# Designing an antibody Fv against the copper chaperone CopZ

The target is the copper chaperone CopZ from Ornithinibacillus.

Target sequence: MEQTISLEIKGMHCPNCPAKIERSLTKLDGVSKVEVYYEEENGFVTFDPSKVDVVHIINRISKLGFDATTKVTNQA

Starting Fv, numbered sequentially along each chain: VH: EVQLLESGPGLVKPSQTLSLTCTVSGGSISDSYYNWSWIRQHPGKGLEWIGYIDYRGSTNYNPSLKSRVAMSVDTSKNQFSLTLSSVTAADTAVYYCARGHADGHNFLIWGQGTLVTVSS VL: DIQMTQSPSSLSASVGDRVTIACRASQSVSIILNWYQQKPGKAPKLLIYAAQFLWSGVPSRFSGSGSGTDFTLTISSVRPEDFATYFCQQGYSDVLTFGQGTKVDIK

Co-folded model of the target and the binder:
């Protein structure tokens, strides 16, 4: 069963930052959709929690040099 | 439905080697999404992580047990195993196997547990 | 090793009470903090992963919060089936550790 989470993403100071994040996260097995918004400083990730942990998603963004914070999003 | 089941002797004498096997059904031990753990719970005490192994045989052991622990995986039997050498009464515990994410952060699915008593 | 300390070690509650369990890490574990429920004679069962996200099938009366060193598990209105022992567990370090457990008993 897939789950969608909302992320606050700080440190995006370049026009290509959203695309960099989206490309990196979609390479993770279990991630089906990624939407990152520059002006809103946020993103949404849809994934299978049995295959990929929220922690892995956050760490991947951090490795790219950005700071992601999670909010509870429970999509039925 | 994925299920994990521990098997092995329930009684082990001091100084001998404890050997346990976890059989995975309803899923594949070769899935790269997961690591496979052993965790134990002493009577009246908390939980202690022993180690995890992936399908390639790459291991990470609790340093407190590292000198006595070995884990292995048999993908053809869909099983992974634990040996703990030179046991004492302090090793008496319920032993659980568990599946976690490949990153090694958690324990998603647990077996029912098996009691191993170390006694003369 | 990162030490995980739960408080209280035990508590008594009546059905319908709000129950709060704290977990403190000896150093930051970011959000890499999980909560498990264990009933007598049973294996632990995952409730919450990554500090705040409910695992599949976990009732919404359970919630988790916190980051860094201080974490909380809350049961908004405790039910008879919630009387159990709860463990926190950090996955931040290469050595995974659990809290000592919190037993929730009926009053």

All structures and outcomes here are computed predictions, and none has been tested experimentally.

## The heavy-chain loops near target D29 and S50

The first variant, heavy-chain Y33->V in CDR-H1, is predicted to bind far better than the starting design and becomes the current lead. The tyrosine rests against target D29, whereas the valine touches both D29 and K51. A compact side chain may fit this loop surface more easily, though the contacts hardly explain so large a gain.

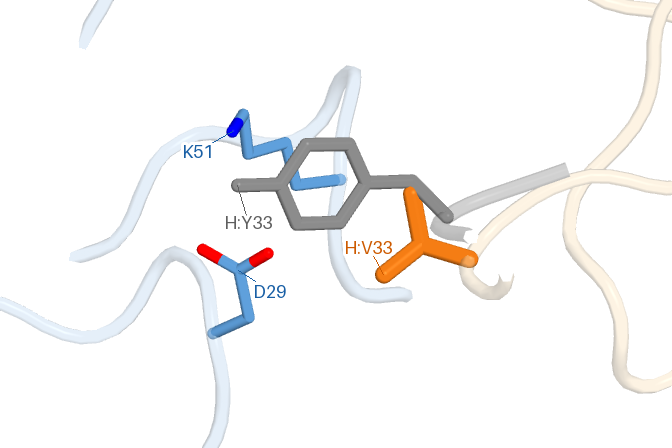
Heavy-chain Y33->V beside target D29 and K51, with the old side chain gray, the new one orange and target residues blue. These views use one predicted model apiece and draw its polar contacts as dashes; the text counts only contacts that most of the models share.

Heavy-chain Y34->F is predicted to be neutral, so the tyrosine stays. Removing the hydroxyl eliminates a hydrogen bond to the backbone of target S50, and the ring only grazes S50 and K51. That bond apparently contributes little.

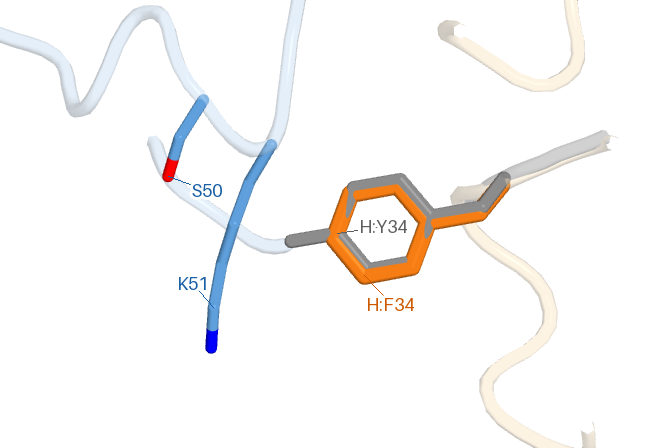
Heavy-chain Y34->F beside target S50 and K51.

Heavy-chain H101->Y, in CDR-H3, is predicted to bind far worse than the current lead. The tyrosine keeps the histidine's hydrogen bond to the backbone of target P49 and its contact with D53, but loses K51 and V52. The pose shifts as well, suggesting that the larger ring does not fit here.

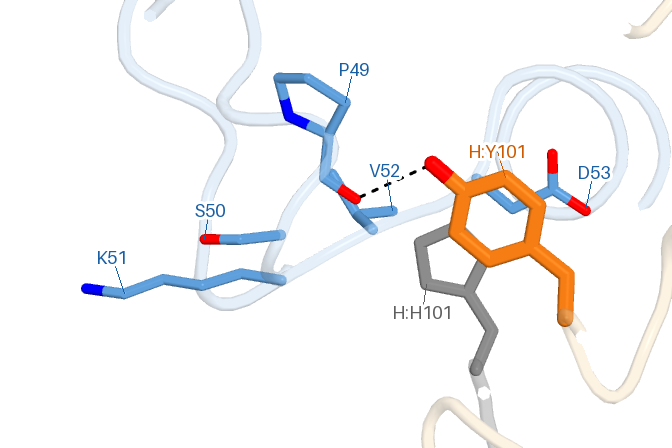
Heavy-chain H101->Y against the target loop from P49 to D53.

Heavy-chain Y34->E underperforms in silico. Like phenylalanine, glutamate gives up the bond to target S50 and only brushes S50 and K51. Since phenylalanine is tolerated, the likelier cost is losing the ring or adding negative charge to a loop where heavy-chain D31 already lies near target D29 in the current lead.

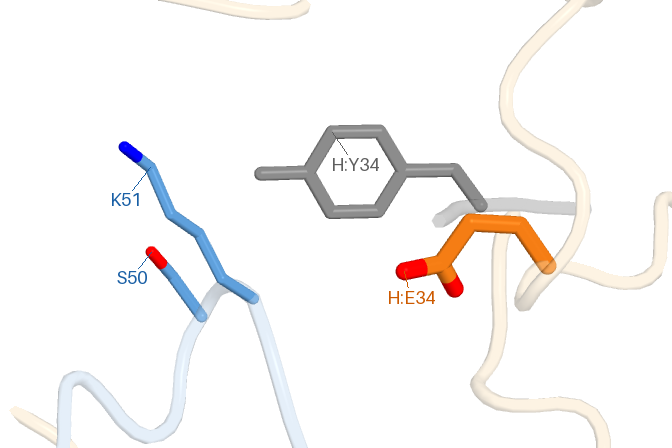
Heavy-chain Y34->E beside target S50 and K51.

## The light chain around target V54 and V55

Light-chain F53->L with W55->V, both in CDR-L2, is predicted to be strongly deleterious. In the current lead, the phenylalanine covers target I5, V54 and T70, and the tryptophan lies against target P49 and S50. The variant cannot be placed reliably on the target, so its contacts are unknown. Smaller side chains probably sacrifice useful buried surface, but neither mutation can be blamed alone.

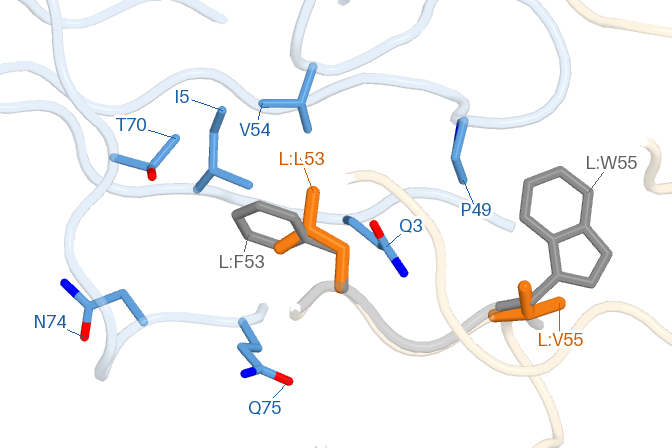
Light-chain F53->L and W55->V laid onto the earlier pose, with target residues including I5, P49, V54 and T70.

Light-chain I32->T, in CDR-L1, is predicted to bind better and is carried forward. Both side chains touch target V55, and elsewhere light-chain Q52 gains a hydrogen bond to the backbone of target K71. Threonine keeps the branched shape while being smaller and more polar, which may let the light chain settle more favorably.

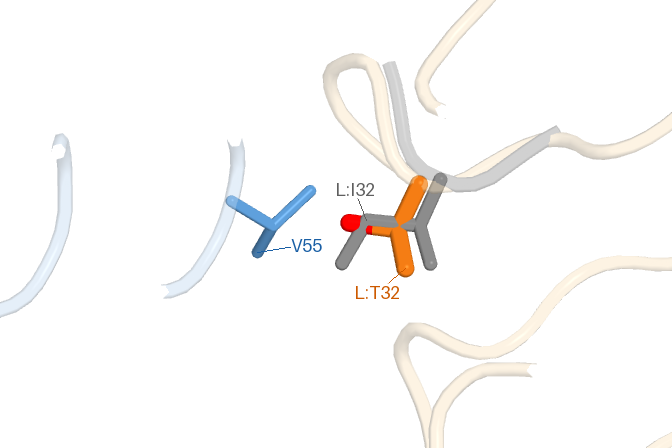
Light-chain I32->T beside target V55.

Heavy-chain V33->R with light-chain Y49->T underperforms by a wide margin in silico. The valine touches target D29 and K51; the arginine forms a salt bridge with D29 but brings its positive charge near K51. Meanwhile, the framework tyrosine's hydrogen bond to target Q3 and its packing against Q3, P49 and V54 disappear, as threonine makes no lasting contact. Either the repulsion or the lost packing could outweigh the salt bridge.

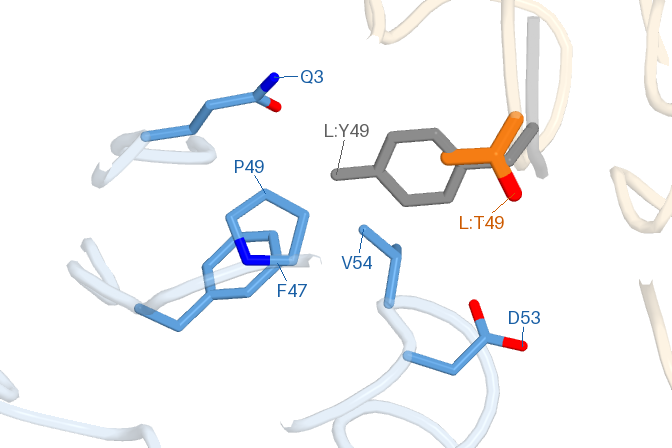
Light-chain Y49->T with target Q3, F47, P49, D53 and V54.

## CDR-H3 and CDR-L2 around target D53

Heavy-chain D103->H with light-chain A50->D is predicted to be beneficial, and both mutations join the current lead. The histidine stays against target H56, though without the former hydrogen bond. Where the alanine touches only target V54, the new aspartate contacts D53, V54 and V55 and hydrogen-bonds to the backbone of both valines.

Those valines begin a helix, where free backbone amides welcome a carboxylate. This may offset the nearby negative charge of target D53 and the loss of its hydrogen bond with heavy-chain N106, although neither mutation is tested alone.

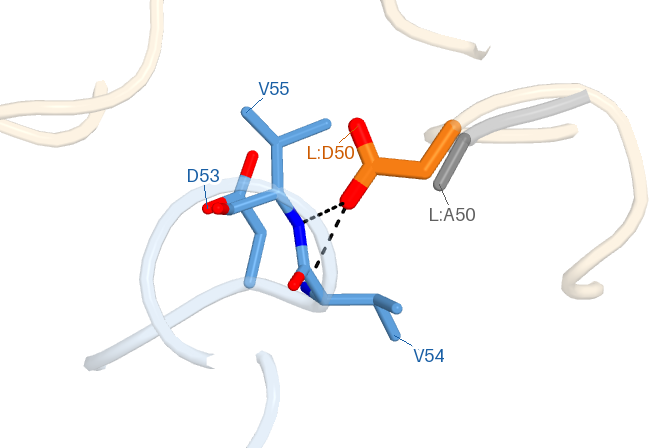
Light-chain A50->D beside target D53, V54 and V55.

Heavy-chain H101->F with light-chain W55->Y is predicted to bind far worse. The phenylalanine lies along target S50 through D53 but cannot make the histidine's bond to the P49 backbone. The tyrosine keeps the tryptophan's contact with target P49 and loses S50. A six-membered ring may again be awkward at heavy-chain 101, though losing the tryptophan could matter too.

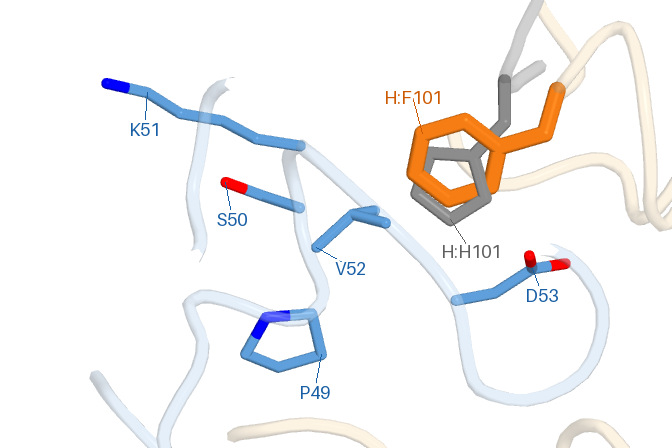
Heavy-chain H101->F against target P49 through D53.

Light-chain D50->E with L54->F is predicted to be deleterious. Glutamate retains the backbone bonds to target V54 and V55 but no longer packs against V54. Light-chain 54 bonds to target Q3 through its backbone with either side chain. The longer acid may fit the helix end less snugly, but an effect of the phenylalanine cannot be excluded.

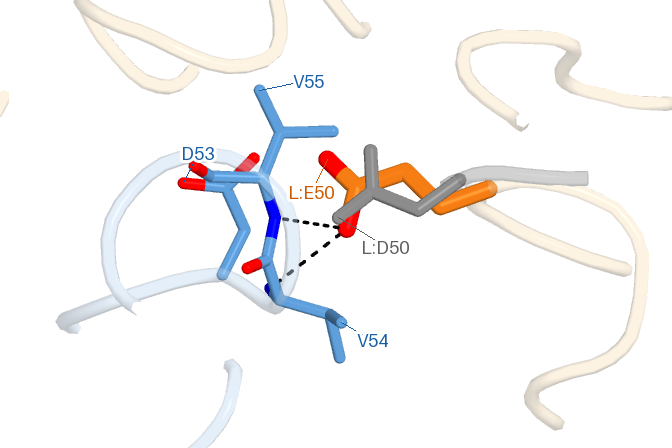
Light-chain D50->E beside target D53, V54 and V55.

## The light-chain framework and CDR-H3 around target P49

Heavy-chain G104->S with light-chain Y49->K underperforms severely in silico. The Fv adopts a different pose, in which the serine touches target E35, whereas the glycine had no persistent contact. The lysine abandons the tyrosine's partners, target Q3, P49 and D53, for a salt bridge with E35 and packing against Y37 and F44. The move suggests that the pair undermines the original fit.

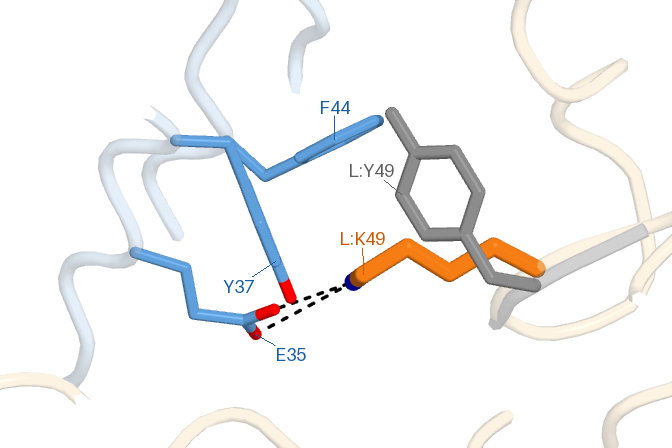
Light-chain Y49->K near target E35, Y37 and F44, with the old binder laid onto the new pose.

Light-chain Y49->L with D50->S is predicted to bind far worse than the current lead. Leucine holds none of the tyrosine's contacts, and serine merely skims target D53, V54 and V55, without the aspartate's backbone bonds. Heavy-chain N106 regains its bond to target D53, apparently too little to compensate.

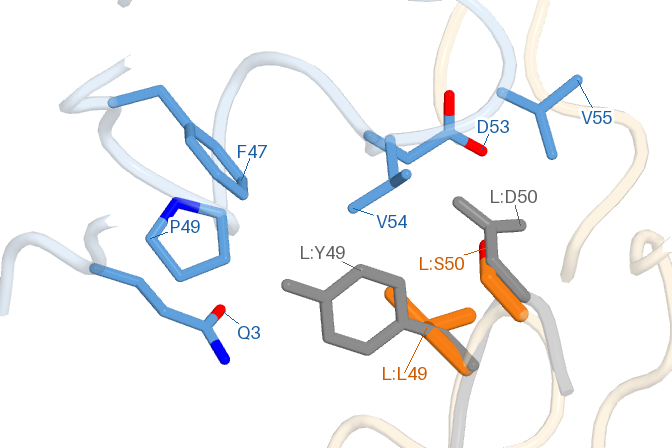
Light-chain Y49->L and D50->S with target Q3, F47, P49 and D53 through V55.

Heavy-chain G100->A with H101->L outperforms in silico and becomes the current lead. Neither glycine nor alanine makes a stable contact with the target. Leucine gives up the histidine's bond to target P49 but keeps the packing against K51, V52 and D53. Nearby, the heavy-chain G104 backbone gains a bond to target D53 and heavy-chain L108 meets target S50, while heavy-chain V33 leaves target D29. Leucine may suit this surface better than the rings do, or alanine may steady the loop.

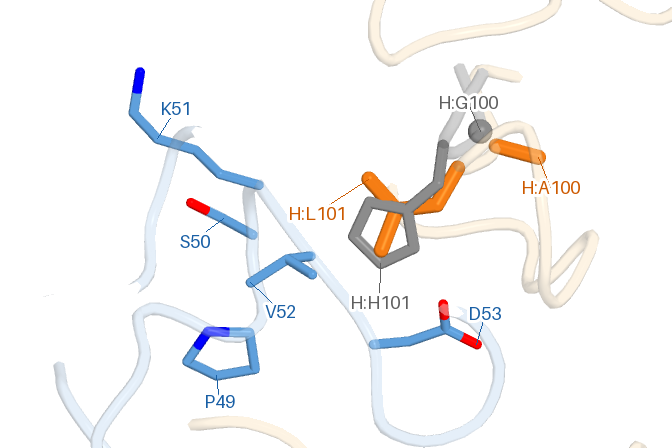
Heavy-chain G100->A and H101->L beside target P49 through D53.

Light-chain Y49->F with D50->N is predicted to be neutral and is not kept. Phenylalanine loses target Q3, picks up F47 and still touches P49 and D53. Asparagine preserves the backbone bonds to target V54 and V55 without placing a like charge beside D53, and heavy-chain H103 gains a bond to target N59. Accepting hydrogen bonds thus seems more important at light-chain 50 than carrying a charge.

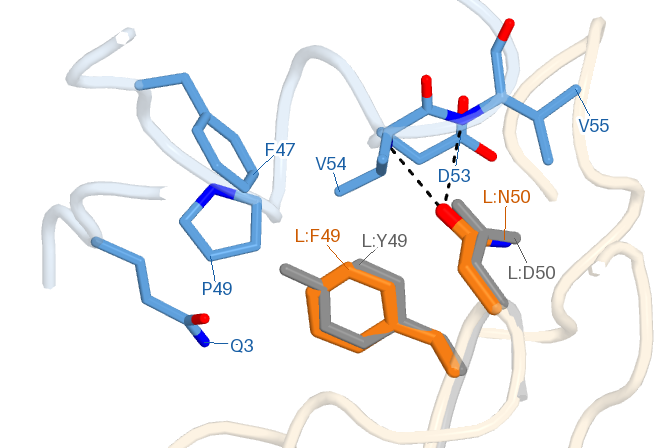
Light-chain Y49->F and D50->N with target Q3, F47, P49 and D53 through V55.

Light-chain Y49->F alone is predicted to bind about as well as the current lead, which stays unchanged. The ring again trades target Q3 for F47 while holding P49 and D53, so the hydroxyl appears dispensable.

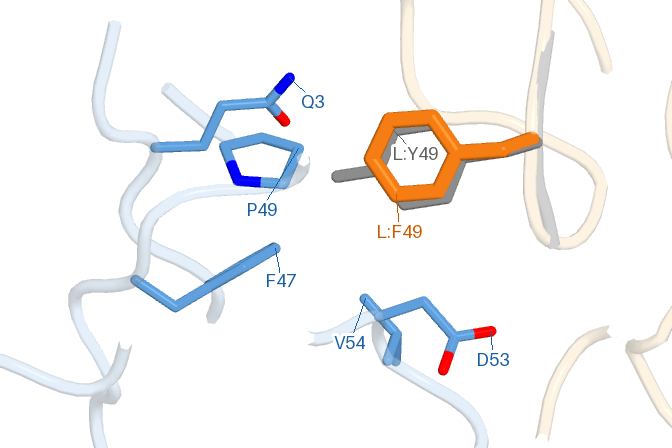
Light-chain Y49->F with target Q3, F47, P49, D53 and V54.

## The interface as a whole

The best design carries heavy-chain Y33->V, G100->A, H101->L and D103->H, with light-chain I32->T and A50->D. It is predicted to bind far better than the starting design, and its interface is modelled with confidence.

Final sequence: VH: EVQLLESGPGLVKPSQTLSLTCTVSGGSISDSVYNWSWIRQHPGKGLEWIGYIDYRGSTNYNPSLKSRVAMSVDTSKNQFSLTLSSVTAADTAVYYCARALAHGHNFLIWGQGTLVTVSS VL: DIQMTQSPSSLSASVGDRVTIACRASQSVSITLNWYQQKPGKAPKLLIYDAQFLWSGVPSRFSGSGSGTDFTLTISSVRPEDFATYFCQQGYSDVLTFGQGTKVDIK

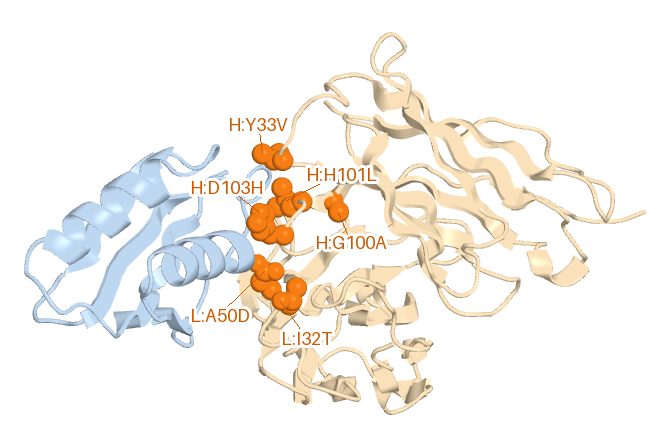
The final complex, with the target pale blue, the binder pale orange and side chains that differ from the start as orange spheres.

The predictions favor a binder that covers the target loop from P49 to D53 and the start of the following helix. On the light chain, that means an aromatic ring at 49 against target P49, and a short hydrogen-bond acceptor at 50, aspartate or asparagine, for the backbone of target V54 and V55. They also favor threonine over isoleucine at light-chain 32, and keeping light-chain F53 and W55 over the patches around target V54 and P49.

On the heavy chain, they favor valine over tyrosine at 33, although it has no steady target contact in the final model, and an aromatic ring at 34. Leucine at 101 along target K51 to D53 and histidine at 103 against target H56 are also favored, each supported only as part of a pair.

The predictions argue against glutamate at heavy-chain 34 and tyrosine at heavy-chain 101. With less certainty, because the mutations come in pairs, they also disfavor arginine at heavy-chain 33, phenylalanine at heavy-chain 101, non-aromatic residues at light-chain 49, glutamate or serine at light-chain 50, and smaller side chains at light-chain 53 and 55.